The target is a bacterial SRPBCC family protein, or possibly one domain of it: MHRFATAIALFSAAPVAAEVVETRADGFVTRDTVTVATTSMKTWLALTKPGDWWTDAHTWSGDASNMTLVPQAGGCFCEKVPGEDRKDGFSLDGSVQHMTVIQSYPLKVLRMRGGLGPLQGEPATGVLTITLKGVEGGTRVLWEYNVGGPMRYKIDEISKAVDGVMTQQLRALRDHLGPLDTAEDRETAATENPSPDSLEAEIDSLGQD

The starting design is a 65-residue minibinder: MFTPEQRRQRREIKRELRRLRRKLERSDNPEARWIFYHAEEMLRNGAAPRHFGWALRSLRGLLAR

Folding the sequences together gives this model.
């Protein structure tokens, strides 16, 4: 009878990096999901306006309102980098391409290719697939980022960093739209239009946003 | 391309990032690691000093704990 010696481990062990669902020698996949108390249409529209909810600290310019997203194949998820005010009377804005849209099925799927943040300077790239599904009382959003290719970072370290930030961005979207995390919230959302407020309440220090 | 003032500011940023790296190596904070790597990439790409303020403030806050 060879039960496992380790059977008892109910153990807790696991799960710090629960949202990193795969690692490879030169890549990884992160996945997370939230459920929001609003319609797929409102959810889709918010996805196409990242400047309204993306975190300033995860941008190149320090200001998420410089971000835009054109939700058509070939469209840019881009950020303006404002130029300096001038001494010689002239300034030029820079730009950063975060990702390119490779698939856009409104209300269902937004898929984009690109290496976010520190990945942008690496030969590696990634594909972010955002899937929407109607559920009772709201919309479920699945967010999966599949990264691969040569990079200077250790996979174990960069995958956790990417997962942390992708999770934060998905939670920022949820808080912008209104979470549907309890049965009462689902019941309320089913009977009225959602109200996306108070995202800016509470944050302690600076209002990083 | 950078003015003398900007070159001084970039040297100061490099020094601060070296100090913060020591704290980062003792931390397991994923957001701090992302922001640190992001700031290093910004330095390699010649970002002007004005673009680092938010990153340095965020790192100080995240690594103060």
């Amino acid at each position: 009878m060879h039960r496992f010696a380790t059977a008892i481990a109910l153990f807790s062990a696991a799960p710090v990096a629960a949202e990193v669902v795969e690692t490879r020698a030169d890549g990884f996949v992160t996945r997370d999901t939230v459920t929001v108390a609003t319609t797929s249409m409102k959810t889709w529209l918010a996805l196409t306006k990242p400047g309204d909810w993306w975190t300033d600290a995860h941008t190149w310019s320090g200001d998420a309102s410089n971000m835009t997203l054109v939700p058509q194949a070939g469209g840019c998820f881009c950020e303006k980098v404002p130029g300096e005010d001038r001494k010689d009377g002239f300034s030029l804005d820079g730009s950063v391409q975060h990702m390119t849209v490779i698939q856009s099925y409104p209300l269902k799927v937004l898929r984009m290719r690109g290496g976010l943040g520190p990945l942008q300077g690496e030969p590696a790239t990634g594909v972010l697939t955002i899937t929407l599904k109607g559920v009772e009382g709201g919309t479920r959003v699945l967010w999966e980022y599949n990264v691969g290719g040569p990079m200077r970072y250790k996979i174990d370290e960069i995958s956790k960093a990417v997962d942390g930030v992708m999770t934060q961005q998905l939670r920022a979207l949820r808080d912008h739209l209104g979470p549907l995390d309890t049965a009462e919230d689902r019941e309320t959302a089913a009977t009225e239009n959602p109200s996306p407020d108070s995202l800016e309440a509470e944050i302690d220090s600076l209002g990083q946003d | 391309m950078f003015t003398p003032e900007q070159r001084r500011q970039r040297r100061e940023i490099k020094r601060e990032l070296r100090r913060l790296r020591r704290k980062l190596e003792r931390s397991d904070n994923p957001e701090a690691r992302w922001i640190f790597y992001h700031a290093e990439e910004m330095l390699r790409n010649g970002a002007a000093p004005r673009h680092f303020g938010w990153a340095l403030r965020s790192l100080r806050g995240l690594l103060a704990r």

On the target, the site takes in a loop from D56 to G62, a patch formed by L116, G117 and P118, and a helix running from E157 to Q168, with R152, Y153 and the stretch from V81 to E84 alongside. The binder lays its second helix across this surface, while its third helix meets the loops. Every structure and every effect on binding described here comes from computation, not experiment.

The first mutant is E31→D, in the binder's second helix, where the glutamate packs against target H58 and Q168 and hydrogen-bonds to both. The model says the mutation weakens the interface, so the starting design remains the baseline. The aspartate cannot be placed reliably. It keeps the charge but is a methylene shorter, so it may simply fail to reach those partners.

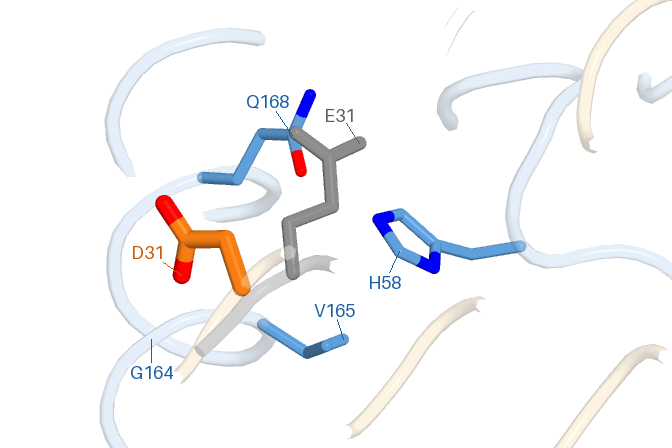
E31→D beside target H58, G164, V165 and Q168, with the old side chain in gray, the new one in orange and the target's residues in blue. Throughout, dashed lines are the polar contacts of just the one model drawn; the text goes by what most predictions agree on, which may be fewer bonds.

P30→G changes the neighbouring position, where proline rests on target G164. The predicted outcome is a large gain in binding, and this mutant becomes the baseline. Glycine only grazes target K160, A161 and G164, but contacts shift elsewhere. Binder H38 now packs against target T59, and binder H51 meets target S61 and hydrogen-bonds to its backbone. Binder E31 loses its hydrogen bond to target Q168, while binder E41 gives up both a salt bridge to target R152 and a close approach to the like-charged E122. Removing the rigid ring plausibly lets the whole binder settle better.

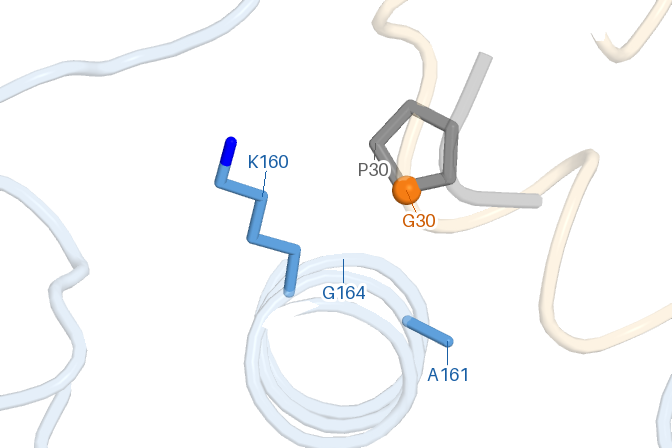
P30→G with target K160, A161 and G164.

H38→I replaces a second-helix histidine that lies against target T59 and W60 and hydrogen-bonds to the T59 backbone. With this mutation, binding is expected to fall sharply, so the histidine stays. Isoleucine touches target W60, G117 and P118, and binder W54 gains contacts along target T59 to S61. However, binder W34 and I35 both come off target H58, and binder Q6 loses a hydrogen bond to target E84. The likely cost is the backbone hydrogen bond that isoleucine's side chain cannot make, compounded by disturbed neighbours.

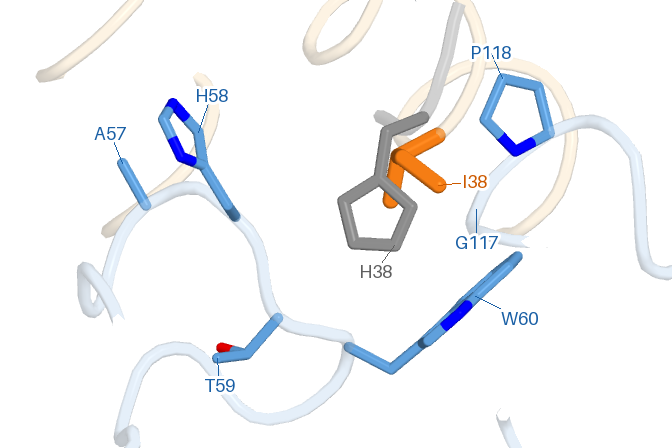
H38→I with target A57 to W60, G117 and P118.

I35→E puts a charge where the binder's second helix leans on target H58. Against the baseline, this mutant loses heavily on predicted affinity and is dropped. The glutamate still packs against H58 and even adds a hydrogen bond to it, so the contacts do not explain the loss. One possibility is that partly burying a carboxylate costs more than that bond repays.

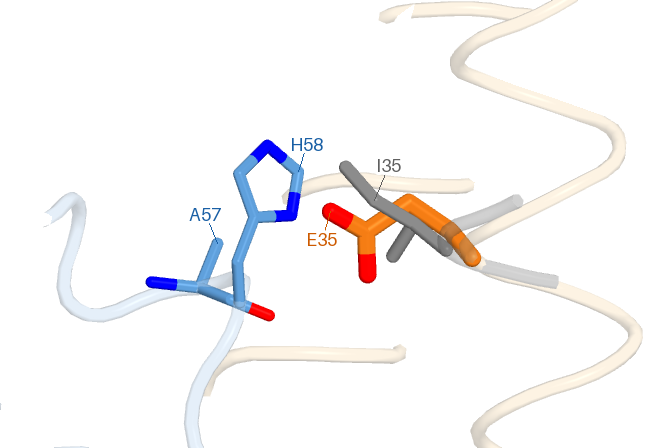
I35→E with target A57 and H58.

R33→K exchanges one basic residue for another in the second helix, where arginine lies against target E157 and A161. In the model the interface is about as strong as before, and the baseline keeps arginine. Lysine holds on to A161 and forms a salt bridge with E157, while binder Y37 loses its hydrogen bond to that same glutamate. The two changes may roughly cancel.

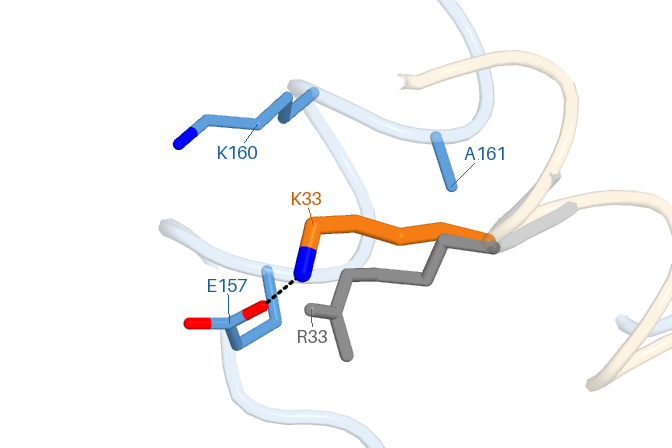
R33→K with target E157, K160 and A161.

H38→F returns to the histidine that touches target T59 and W60 and bonds to the T59 backbone. The computed result is a loss relative to the baseline, which stands. Phenylalanine spreads over target H58, T59, W60, G117 and P118, but this broader packing apparently cannot replace the hydrogen bond. It does less harm than isoleucine, perhaps because a flat ring better mimics histidine.

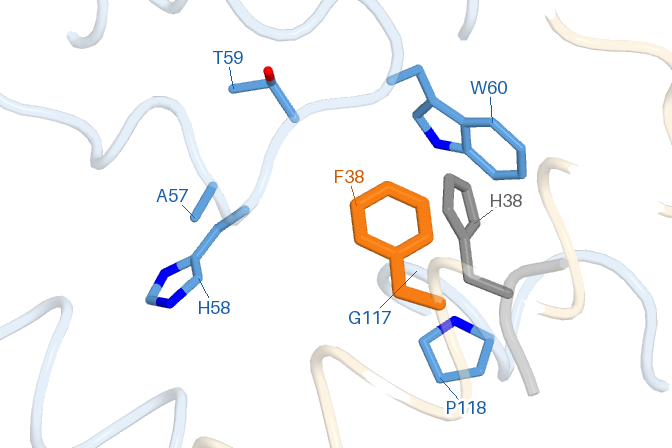
H38→F with target A57 to W60, G117 and P118.

R33→P revisits the arginine lying on target E157 and A161. If proline goes in here, predicted binding drops steeply, and the mutation is not kept. The model gives no trustworthy placement for the new residue. Since lysine is tolerated, I suspect the backbone: proline lacks the amide hydrogen a helix relies on and could distort this part of the binding face.

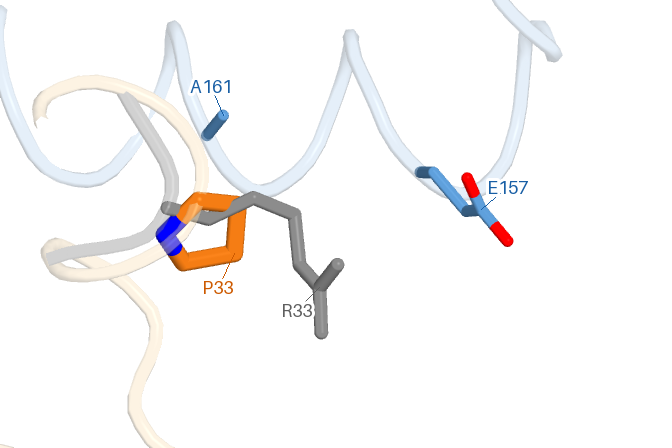
R33→P with target E157 and A161.

W54→A is in the third helix, where the baseline's tryptophan packs against target D56 and A57. This mutant wins on predicted affinity by a wide margin and becomes the baseline, which now carries both P30→G and W54→A. Alanine keeps the contact with D56 and also touches target G62. The indole was probably too bulky for this spot, whereas a methyl group lets the helix sit comfortably against the loop.

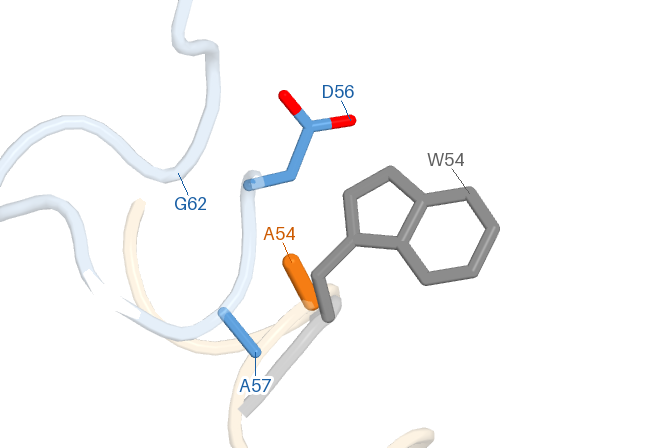
W54→A with target D56, A57 and G62.

Next door, A55→Y replaces an alanine that just brushes target A57. The model says this greatly weakens the interface, so alanine stays. Tyrosine packs against target A57 and T59 and hydrogen-bonds to the T59 backbone, while binder H38 loses its own bond to that backbone and picks up target G117 and P118. The tyrosine seems to displace the histidine from its partner, leaving it with contacts much like those of the nonpolar mutants at position 38.

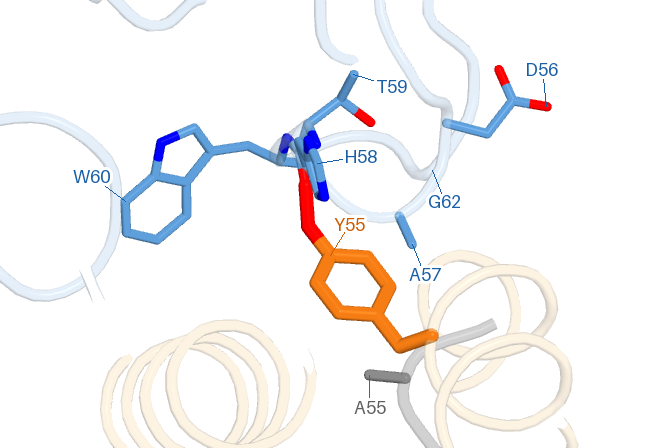
A55→Y with target D56 to W60 and G62.

I35→L moves the branch point of the side chain that rests on target H58. The predicted binding outcome is a wash, and isoleucine is retained. Leucine contacts target A57 instead, and binder R33 gains packing on target E157. Meanwhile binder E31, W34 and H38 lose packing on target H58, L116 and T59, respectively. Taken with the glutamate mutant, this suggests that nonpolar character matters more here than exact shape.

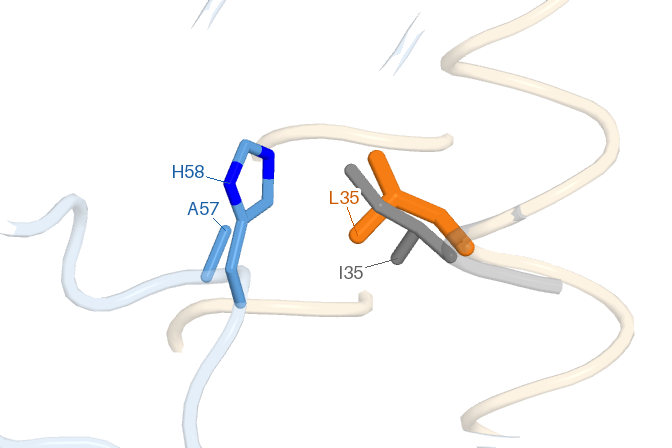
I35→L with target A57 and H58.

E31→S changes a glutamate that, in the current baseline, hydrogen-bonds to target H58 and lies against H58, V165 and Q168. With serine in its place, binding is expected to go down, so the baseline is unchanged. Serine hydrogen-bonds to target Q168 and the G164 backbone, but gives up H58 and the packing. Both shorter replacements fare worse than glutamate, which points to reach as the important property.

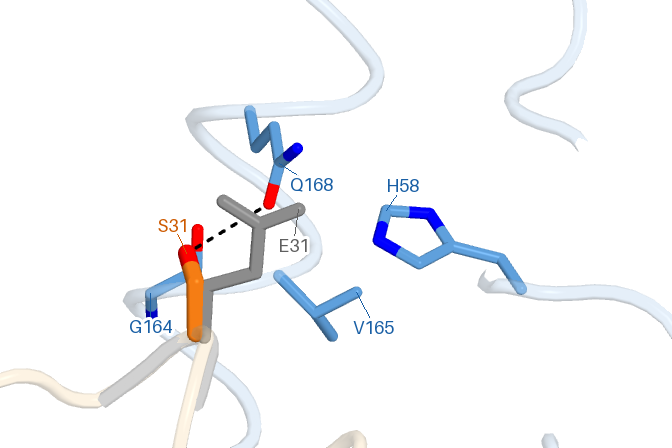
E31→S with target H58, G164, V165 and Q168.

S58→Q lengthens a serine in the binder's third helix that makes only glancing contact with target A57. The mutant ties with the baseline on predicted affinity and is not carried forward. Glutamine does pack against A57, but the contact is probably too peripheral to matter much.

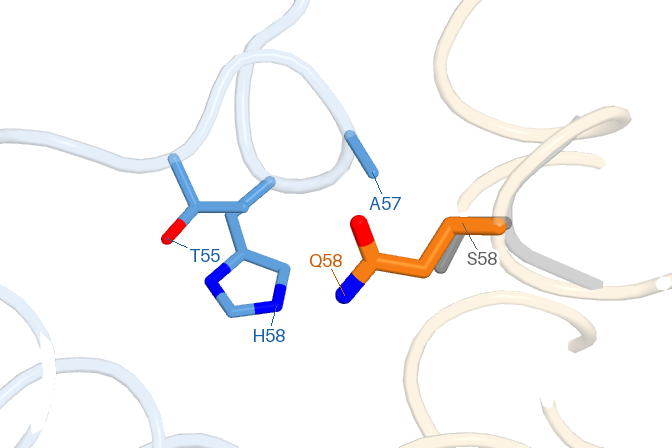
Binder S58→Q with target T55, A57 and H58.

H51→K, also in the third helix, replaces a histidine that touches target S61 and V81 and hydrogen-bonds to the S61 backbone. The modelled interface is about equally strong, and histidine stays. Lysine preserves the packing, moves its hydrogen bond to the backbone of target P82 and forms a salt bridge with target E84, which binder A48 now touches too. In exchange, binder R50 loses its bond to the P82 backbone and binder A54 comes off target G62. It looks like an even trade.

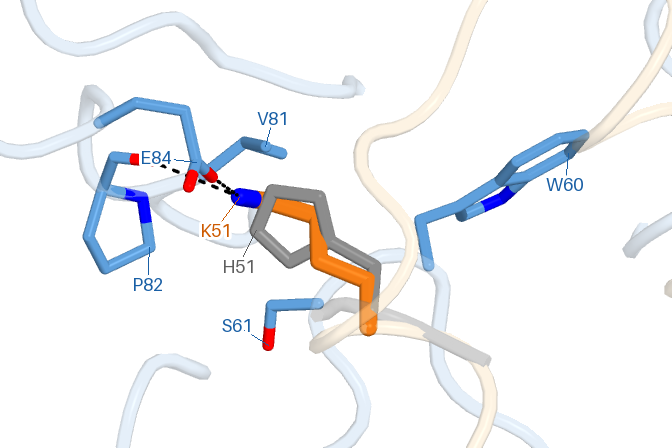
H51→K with target W60, S61, V81, P82 and E84.

H38→Q puts an amide in place of the ring that packs on target T59 and W60 and bonds to the T59 backbone. Compared with the baseline, computed binding is essentially unchanged, and the baseline keeps histidine. Glutamine retains both the backbone hydrogen bond and the W60 contact. Alongside the isoleucine and phenylalanine mutants, this argues that the position needs the hydrogen bond more than the ring.

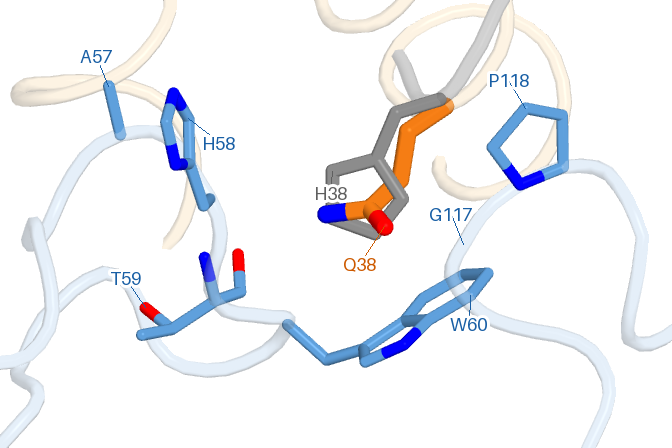
H38→Q with target A57 to W60, G117 and P118.

E41→V removes a charge from the second helix, where glutamate lies against target W60. If valine is substituted, predicted binding stays flat, so the mutation is not adopted. Valine keeps the W60 contact and adds target P118. The glutamate has no salt bridge in this baseline, so modest packing may be all that either residue supplies.

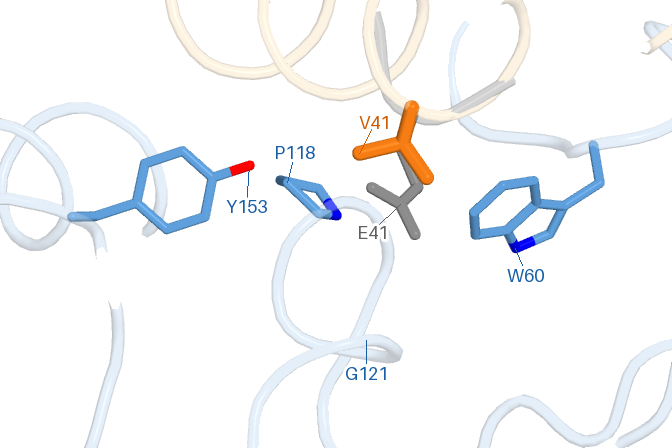
E41→V with target W60, P118, G121 and Y153.

W34→Q changes the second-helix tryptophan that sits among target H58, L116, G117, P118, A161, V162 and V165. Against the baseline, the mutant loses on predicted affinity and is set aside. Glutamine reaches only P118, A161 and V165, and binder E31 also loses its contact with target V165. A smaller, polar side chain presumably leaves this largely hydrophobic pocket underfilled.

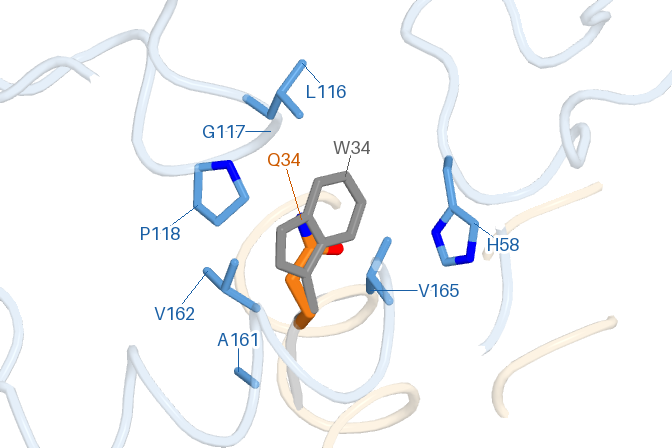
W34→Q with target H58, L116 to P118, A161, V162 and V165.

The best design overall carries P30→G and W54→A, has a confidently modelled interface and is predicted to bind far better than the start: MFTPEQRRQRREIKRELRRLRRKLERSDNGEARWIFYHAEEMLRNGAAPRHFGAALRSLRGLLAR

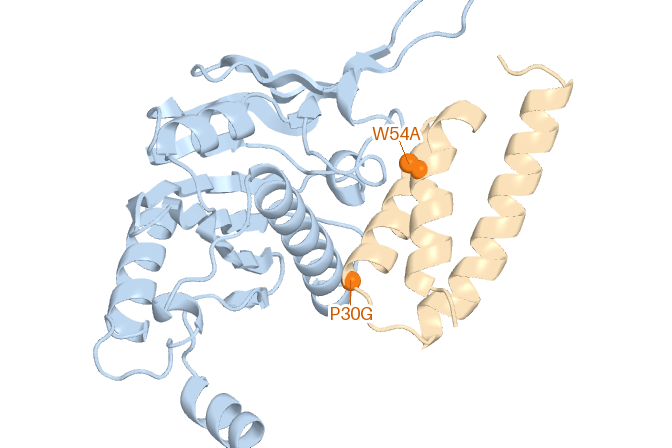
The whole final complex, with the target in pale blue, the binder in pale orange and the positions of P30→G and W54→A marked by orange spheres.

For this target, the predictions favor a helix that puts a large aromatic side chain, binder W34, into the pocket between target L116 to P118 and A161 to V165. Around it they favor a long polar residue at binder position 31 that reaches target H58, as glutamate does, and an aliphatic one at 35. Position 38 does best with histidine or glutamine, either of which can hydrogen-bond to the target's T59 backbone. Small residues are preferred at three binder positions: glycine over proline at 30, and alanine over a bulky aromatic at 54 and 55.

Binder positions 33, 41, 51 and 58 have some latitude, accepting lysine, valine, lysine and glutamine respectively with little predicted change. The modelled interface also includes binder Y37 against target P118, Y153, E157 and I158, binder M42 against target W60, and binder Q6 and R50 against target E84, though no mutant tests their importance. The changes to avoid in the binder, by these predictions, are a shorter side chain at 31, proline at 33, a smaller polar residue at 34, a negative charge at 35, and anything that costs position 38 its hydrogen bond, even if it brings extra packing.